The target is an AraC-type arabinose-binding/dimerisation domain-containing protein from Bacillales.

Target sequence: METKETPNVLDEKVKNSAAVLQMANAKVMNIQLRKGESIPEHHADAEVVIVVRKGRVQFTSEGETLEATPENVLHLAPMEKHQLLAAEDSDLLVFQIKA

Starting antibody Fv, numbered sequentially along each chain: VH: QVQLQQSGADLVRPGASVKLSCTASGFPLTFDEIHWVKQRPEQGLEWIGRINPRTGETKYAPKFQDKATLTADTSSNTAYLQLSSLTSEDTAVYYCGRGFHLDSWGQGTTLTVSS VL: DIVMTQSQKLMSTSVGDRVSITCKASQIVKYNVAWYQQKPGQSPKPLIYLASSRNTGVPDRFTGSGSGTDFTLTINNVQSDDLADYFCLQFYSRLRTFGAGTKLELK

Computed backbone of the complex, before any changes:
Amino acid sequence: METKETPNVLDEKVKNSAAVLQMANAKVMNIQLRKGESIPEHHADAEVVIVVRKGRVQFTSEGETLEATPENVLHLAPMEKHQLLAAEDSDLLVFQIKA
Amino acid sequence: QVQLQQSGADLVRPGASVKLSCTASGFPLTFDEIHWVKQRPEQGLEWIGRINPRTGETKYAPKFQDKATLTADTSSNTAYLQLSSLTSEDTAVYYCGRGFHLDSWGQGTTLTVSS
Amino acid sequence: DIVMTQSQKLMSTSVGDRVSITCKASQIVKYNVAWYQQKPGQSPKPLIYLASSRNTGVPDRFTGSGSGTDFTLTINNVQSDDLADYFCLQFYSRLRTFGAGTKLELK
């Protein structure tokens, strides 16, 4: 078993994206955003599961906007385009899972 | 420090085309969207459109769909606004801005279209 | 298209006053509104984002409020340096739209 460090870097950067773990059929990313920062529209060729460790992030897909928070879990289908806007300083784990 | 540096003032003839530039420093151009805004003399701000420099994907206001072309060159960290079939209505200051809510603005480029 | 309406084109005030500049969206935009200050010959300066958050370096006397469709920029203790045009922007839609602007001048 192993641990991977994901230190908060928002004192030095307005946003950061880093690979955390790579497994046979899954990848884990850590995304950190200062309030007001965003990630433009993109997609992944995988099932995407978003877990918010801290903060609040607006996700927009095909005109629908939902807020991801520590109290919910967001799912995106393969090739589903989406964008992110941080409503608060935020820390996300992003799981990209292939069948 | 995030900065957007725009190309200098330009004077062009009606019917020509022009390509205005916006060079980012302090961040990679692929980091965020780049927006373009028009301001005619003594007028308000008009949103032209935006580009995602990483993918090349664009969105334009309907008024500018046939007037403006947005491109980006990530190797030079520069976004471009091309304006075609210029008329006197295109005389304005053109701004570039970073991010969903334009939290950084370039200094503006004055374009004059005159015979 | 979401129309952003700033119903007051021109406002006259005195140093030390409180002024409120309004912006109304034709559709719900949640809290996705920003405000800008523009002085003659300058590019717009970001003041407020996400309806109520101040950009870095903006004095506390500038406050933003509202959500949904009705938004207000309030300037407390107006200074002569606050003479400018003020614009709202909605960034809820991919198709951004600005308000027409409100000019603030001293009496």

None of these binders has been made or assayed, and every structure and binding effect described here is a prediction.

## Design 1: VL 50 and 91

VL Leu50Ser + VL Phe91Val shrinks two hydrophobic side chains. Leu50 rests against target Lys35 and Ala87, and Phe91 against target Leu85. The predicted effect on binding is strongly unfavorable, so the starting design remains the incumbent. The variant has no reliable bound structure to inspect. Loss of nonpolar surface is a plausible cause, though the two mutations cannot be judged separately.

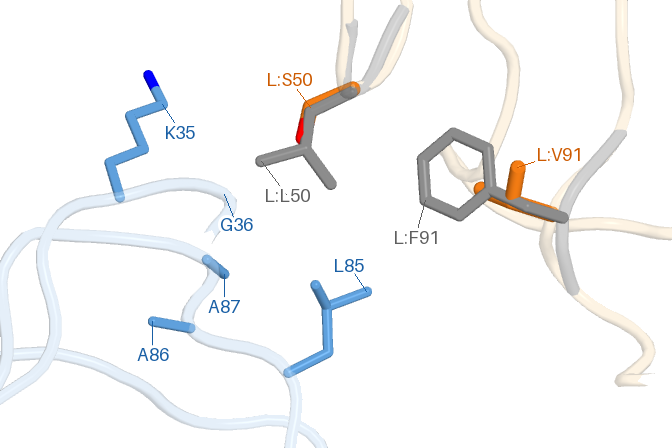
VL Leu50Ser + VL Phe91Val, laid onto the incumbent's pose near target Lys35, Leu85 and Ala87, with old side chains gray, new ones orange and target residues blue. Only one of the repeated predictions is pictured each time, with dashes for its possible hydrogen bonds; a bond that most other predictions lack is treated as absent in the text.

## Design 2: VH 103 and VL 53

In VH Asp103Asn + VL Ser53Glu, the original aspartate lies near the like-charged target Glu37, and the serine hydrogen-bonds to target Lys35. Predicted binding surpasses that of the incumbent, and both mutations are carried forward. Asn103 only grazes target Gly36 and Glu37, while Glu53 forms a salt bridge with target Arg56. Better charge matching probably explains the gain: one mutation removes a repulsion and the other adds an attraction, although their shares are unknown.

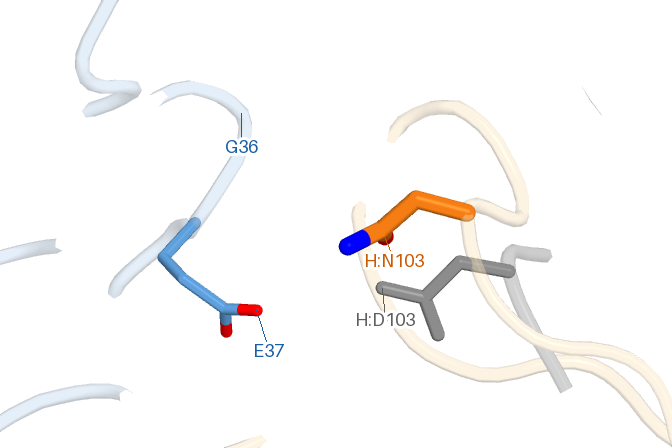
VH Asp103Asn beside target Gly36 and Glu37.

## Design 3: VH 32 and VL 54

VH Asp32Glu + VL Arg54Tyr alters an aspartate that pairs with target Lys15 close to Glu37, and an arginine whose backbone hydrogen-bonds to target Lys35. The variant's predicted affinity decreases, and it is set aside. Both new residues keep those interactions, while VH Phe31 loses its packing on target Ile39. The longer glutamate may displace its neighbor, but the contacts offer no firm explanation.

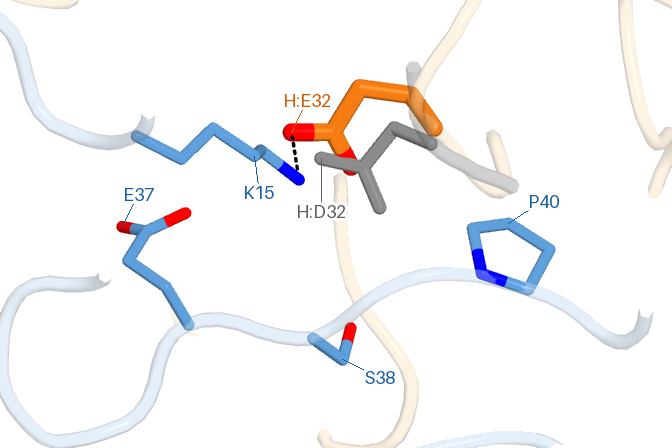
VH Asp32Glu with target Lys15, Glu37, Ser38 and Pro40.

## Design 4: VH 32 and 99

VH Asp32Thr + VH Gly99Leu replaces the salt-bridge partner of target Lys15 and a glycine that skims target Ser38. In silico, the pair should lower affinity sharply, and the incumbent stays. No dependable pose emerges. Threonine cannot supply the charge, and leucine may crowd CDR-H3 or restrict its backbone; either could be responsible.

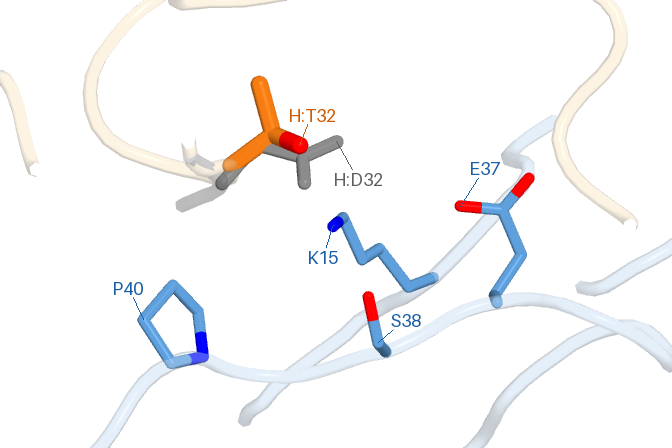
VH Asp32Thr, laid onto the incumbent's pose near target Lys15, Glu37 and Ser38.

## Design 5: VH 100

VH Phe100Thr removes a ring that lies against target Ser38, Ile39, Pro40 and Gln83. The modelled interaction is preserved, and the incumbent is retained. Threonine keeps the backbone hydrogen bond to Ser38 and still packs against Ser38 and Gln83, while VH Glu33 picks up contact with target Pro40. The ring therefore seems less important than its broad footprint suggests.

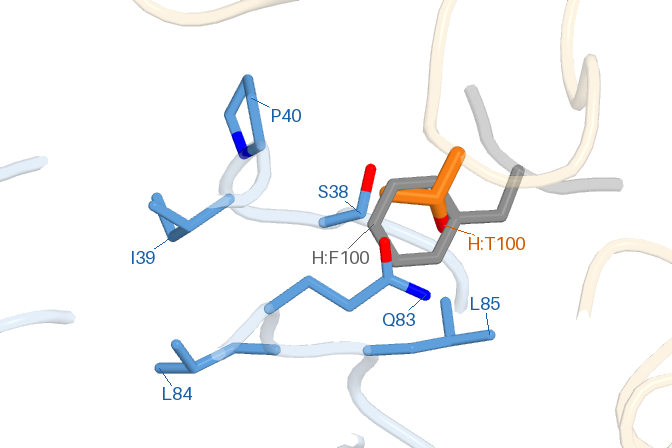
VH Phe100Thr with target Ser38, Ile39, Pro40 and Gln83.

## Design 6: VL 56 and 92

VL Thr56Gly + VL Tyr92Phe changes residues that only brush target Lys35 and Gly63, respectively. The computed effect is neutral for binding, and neither mutation is adopted. Gly56 remains marginally in touch with Lys35, and Phe92 makes no lasting contact. Both positions appear too peripheral for these changes to matter much.

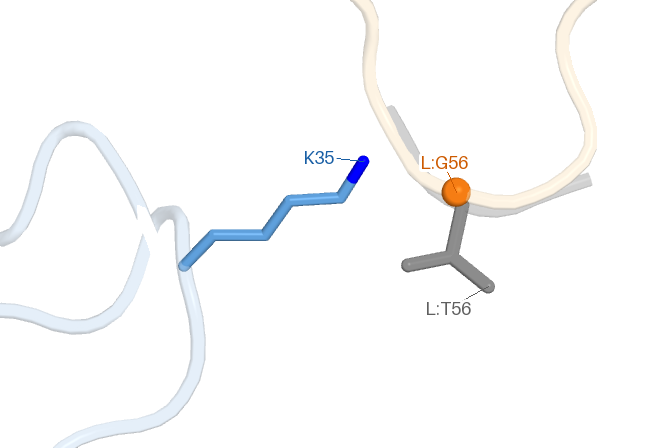
VL Thr56Gly near target Lys35.

## Design 7: VL 49

VL Tyr49Phe deletes a hydroxyl from a framework residue. The tyrosine packs against target Lys35, Gly36 and Ala87 and hydrogen-bonds to the backbone of the latter two. Binding is predicted to exceed that of the incumbent, and the variant takes its place. Phenylalanine keeps the packing without the hydrogen bonds, and VL Glu53 now pairs with target Lys35 as well as Arg56. A buried hydroxyl must repay the cost of leaving water; this one may not, or it may hold the ring in a poorer position.

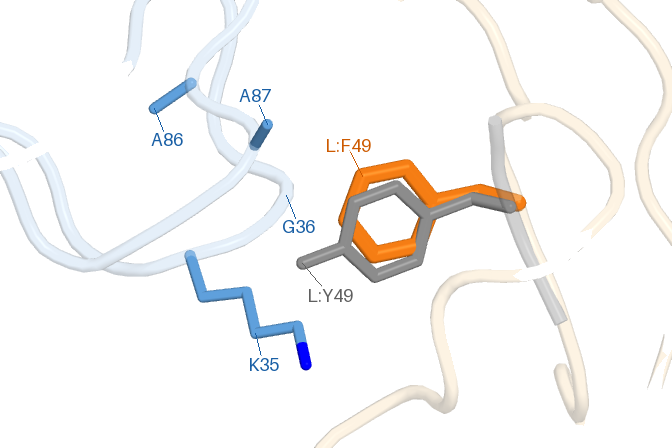
VL Tyr49Phe with target Lys35, Gly36, Ala86 and Ala87.

## Design 8: VH 32 with VL 53 and 91

VH Asp32Ser + VL Glu53Gln + VL Phe91Met neutralizes the partner of target Lys15 and the partner of target Lys35 and Arg56, and replaces the ring on target Leu85. Computed affinity falls steeply, and the incumbent stands. The salt bridges vanish, and all three new residues make only glancing contact. Lost charge pairing is a likely contributor, but it cannot be separated from the looser fit at Leu85.

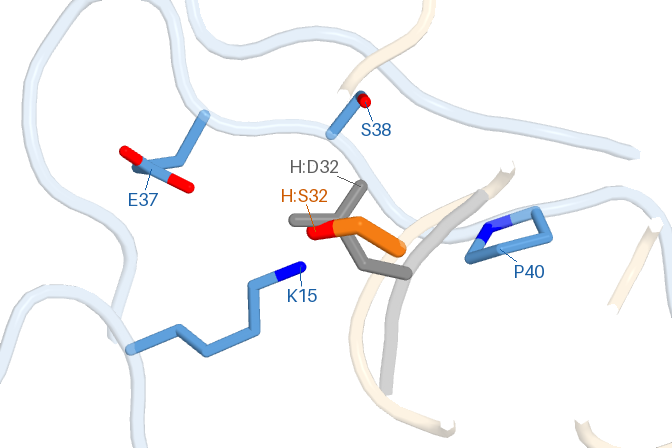
VH Asp32Ser near target Lys15, Glu37 and Pro40.

## Design 9: VH 98 and VL 49

VH Arg98Leu + VL Phe49Pro replaces an arginine that pairs with target Glu37, close to Lys15, and the ring covering target Lys35, Gly36 and Ala87. In silico, these mutations should greatly reduce affinity, and they are dropped. No trustworthy complex is obtained. Leucine cannot balance the glutamate's charge, and proline both removes the ring and may distort the framework strand, so either could account for the loss.

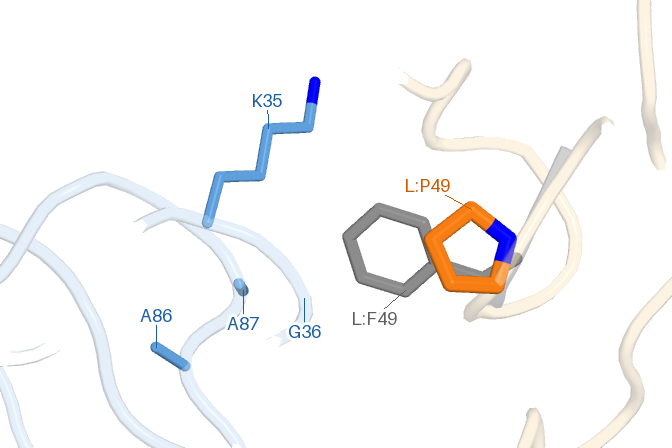
VL Phe49Pro, laid onto the incumbent's pose near target Lys35, Gly36 and Ala87.

## Design 10: VL 50

VL Leu50Val shortens a side chain that now sits against target Leu85 and Ala87. The predicted interaction is weakened, and leucine stays. Valine scarcely reaches target Gln58 and Leu85. Since both residues are nonpolar, reach and shape probably make the difference, which is also consistent with the result for the serine-containing design 1.

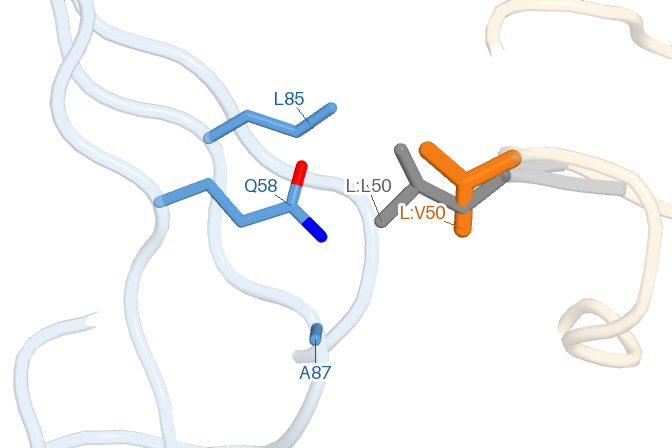
VL Leu50Val with target Gln58, Leu85 and Ala87.

## Design 11: VH 28 and 31 with VL 31

In VH Pro28Asp + VH Phe31Met + VL Tyr31Asn, only the phenylalanine has stable contacts beforehand, lying against target Lys15, Asn16, Ser17 and Ile39. The predicted effect is favorable for binding, and all three mutations enter the incumbent. Met31 retains the backbone hydrogen bond to Lys15 and packs against Lys15 and Asn16. Asp28 makes no persistent contact, and VL Asn31 just reaches target Gln58. These contacts do not explain the gain, and no single mutation can be credited.

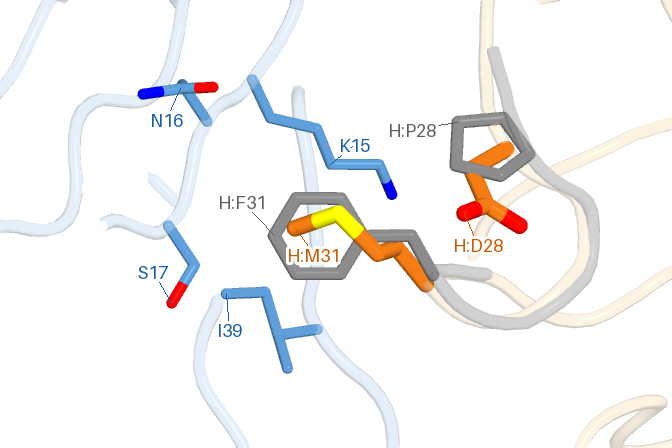
VH Phe31Met + VH Pro28Asp near target Lys15, Asn16, Ser17 and Ile39.

## Design 12: VH 101 with VL 49 and 91

VH His101Thr + VL Phe49Tyr + VL Phe91Tyr replaces a histidine that touches target Leu85 and hydrogen-bonds to the Gly36 backbone. It also adds hydroxyls to the rings on target Lys35, Gly36 and Ala87 and on target Leu85. Modelled binding trails that of the incumbent, which is kept. Thr101 and Tyr91 both contact Leu85, but the histidine's bond to Gly36 is gone. Tyr49 bonds to the target backbone at Gly36, Ala86 and Ala87, yet design 7 suggests that the hydroxyl is itself a liability.

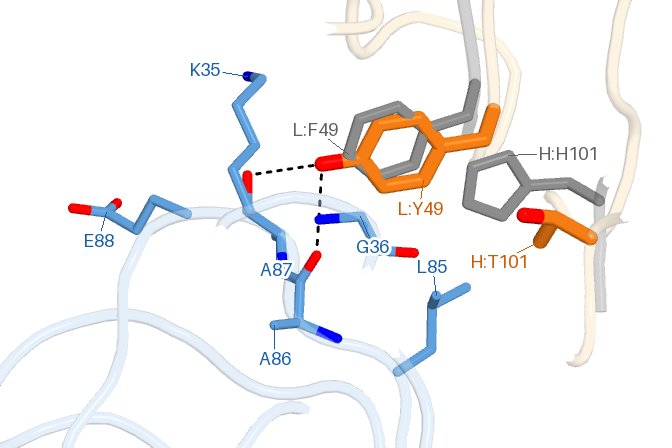
VL Phe49Tyr + VH His101Thr with target Lys35, Gly36, Leu85 and Ala87.

## Design 13: VL 49

VL Phe49Met puts a flexible chain in place of the ring on target Lys35, Gly36 and Ala87. Expected affinity decreases, and phenylalanine is retained. Methionine touches the same residues, although VH Phe100 loses its packing on target Ser38, Ile39 and Pro40. A flat, rigid ring may fit the exposed backbone around Gly36 better and help set the angle of the whole Fv.

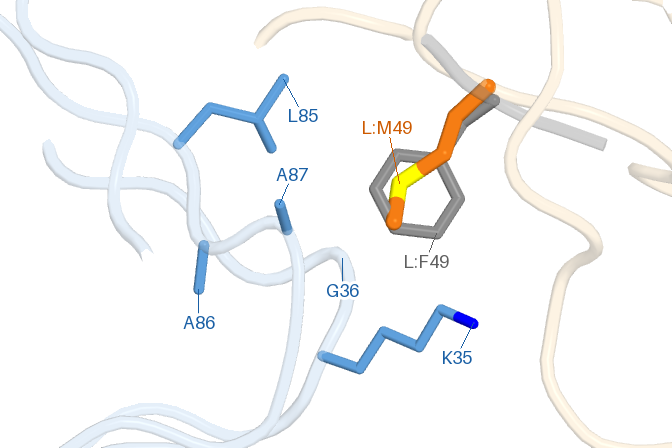
VL Phe49Met with target Lys35, Gly36 and Ala87.

## Design 14: VH 54 with VL 31 and 91

VH Arg54Gly + VL Asn31Leu + VL Phe91His changes an arginine that grazes target Glu41 and His42, an asparagine at the edge of target Gln58, and the ring on target Leu85. In silico, the combination should lower affinity, so it is not kept. Gly54 and Leu31 have no stable partners, and His91 makes only slight contact with Leu85. The smaller, more polar ring is a reasonable suspect, although it is not tested alone.

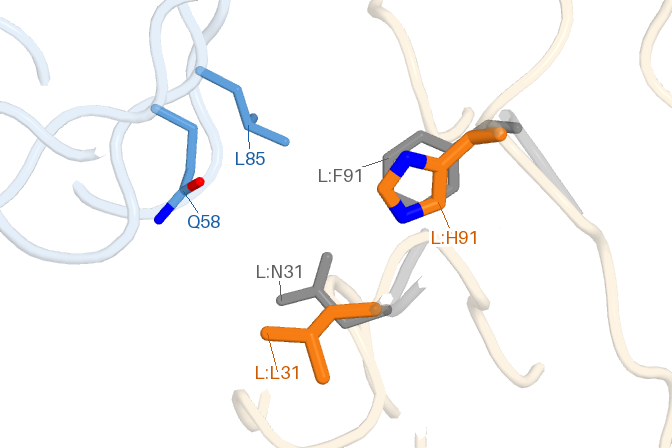
VL Phe91His + VL Asn31Leu near target Gln58 and Leu85.

## Design 15: VH 52 with VL 30 and 49

In VH Asn52Leu + VL Lys30Arg + VL Phe49Ile, the asparagine lightly touches target Pro40 and Glu41, the lysine skims target Gly63 and Thr65, and the phenylalanine covers target Lys35, Gly36 and Ala87. The computed interaction is greatly weakened, and the incumbent holds. Leu52 and Arg30 remain peripheral, whereas Ile49 merely brushes target Gly36 and Ala86. A branched side chain probably cannot reproduce the ring's flat contact, though the other mutations may contribute.

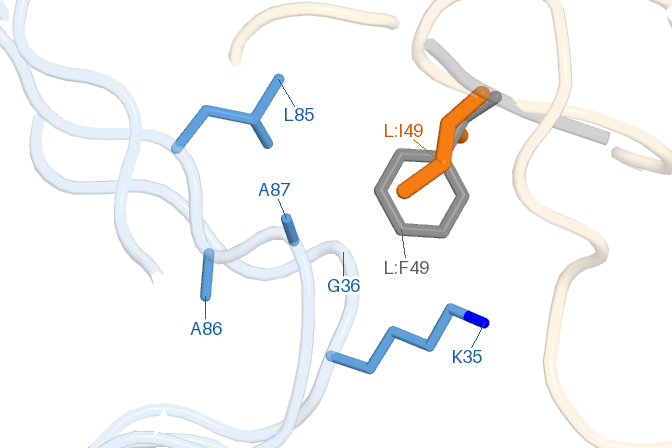
VL Phe49Ile with target Lys35, Gly36, Ala86 and Ala87.

## Design 16: VH 100

VH Phe100Asn places a small amide where the ring meets target Ser38, Ile39, Pro40 and Gln83. The predicted effect is neutral for binding, and the incumbent is unchanged. Asparagine gives up the packing but hydrogen-bonds to Gln83 and keeps the backbone bond to Ser38. That bond is common to phenylalanine, threonine and asparagine, suggesting that the main chain matters more here than the side chain.

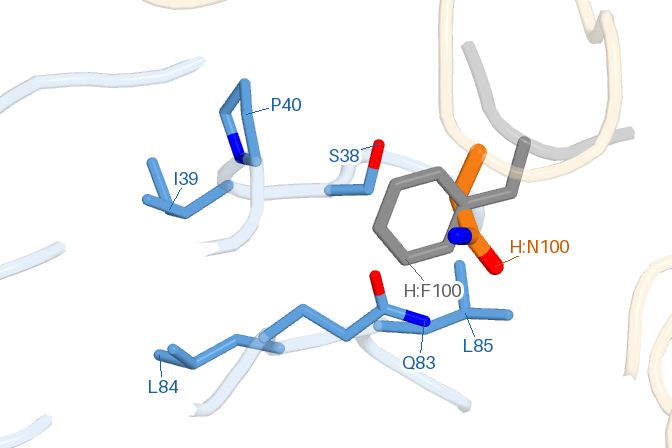
VH Phe100Asn with target Ser38, Ile39, Pro40 and Gln83.

## The final design

The best design overall is design 11, which carries VH Pro28Asp + Phe31Met + Asp103Asn and VL Tyr31Asn + Tyr49Phe + Ser53Glu. It is predicted to bind far better than the starting Fv, and its interface is modelled with confidence.

Final sequence: VH: QVQLQQSGADLVRPGASVKLSCTASGFDLTMDEIHWVKQRPEQGLEWIGRINPRTGETKYAPKFQDKATLTADTSSNTAYLQLSSLTSEDTAVYYCGRGFHLNSWGQGTTLTVSS VL: DIVMTQSQKLMSTSVGDRVSITCKASQIVKNNVAWYQQKPGQSPKPLIFLASERNTGVPDRFTGSGSGTDFTLTINNVQSDDLADYFCLQFYSRLRTFGAGTKLELK

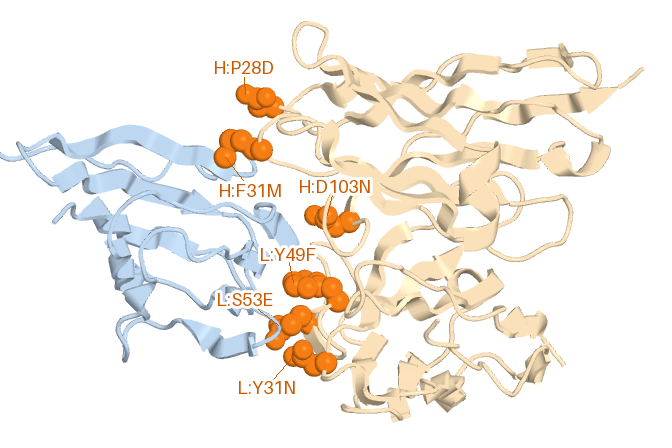
The whole final complex, with the target pale blue, the binder pale orange and the side chains that differ from the start shown as orange spheres.

## What the target wants

The predictions favor close nonpolar packing over target Lys35, Gly36, Leu85 and Ala87. Single mutations give the clearest evidence: phenylalanine is preferred to tyrosine or methionine at VL 49, and leucine to valine at VL 50. Phenylalanine at VL 91 also appears worth keeping against Leu85, although it is only ever changed alongside other residues.

Around this patch, the models favor matched charges: VH Asp32 for target Lys15, VH Arg98 for target Glu37, and VL Glu53 for target Lys35 and Arg56. Neutral Asn suits VH 103, where in the final complex it hydrogen-bonds to target Glu37 and the Gly36 backbone, the latter also a partner of VH His101. These preferences rest on combined mutations and are less certain individually.

Backbone hydrogen bonds from VH 31 to target Lys15, VH 100 to target Ser38 and VL 54 to target Lys35 survive side-chain changes, and VH 100 accepts small polar residues with little predicted effect. The predictions argue against shrinking the VL hydrophobic residues, putting a hydroxyl on the VL 49 ring, removing the salt bridges, or placing an acid at VH 103 beside target Glu37.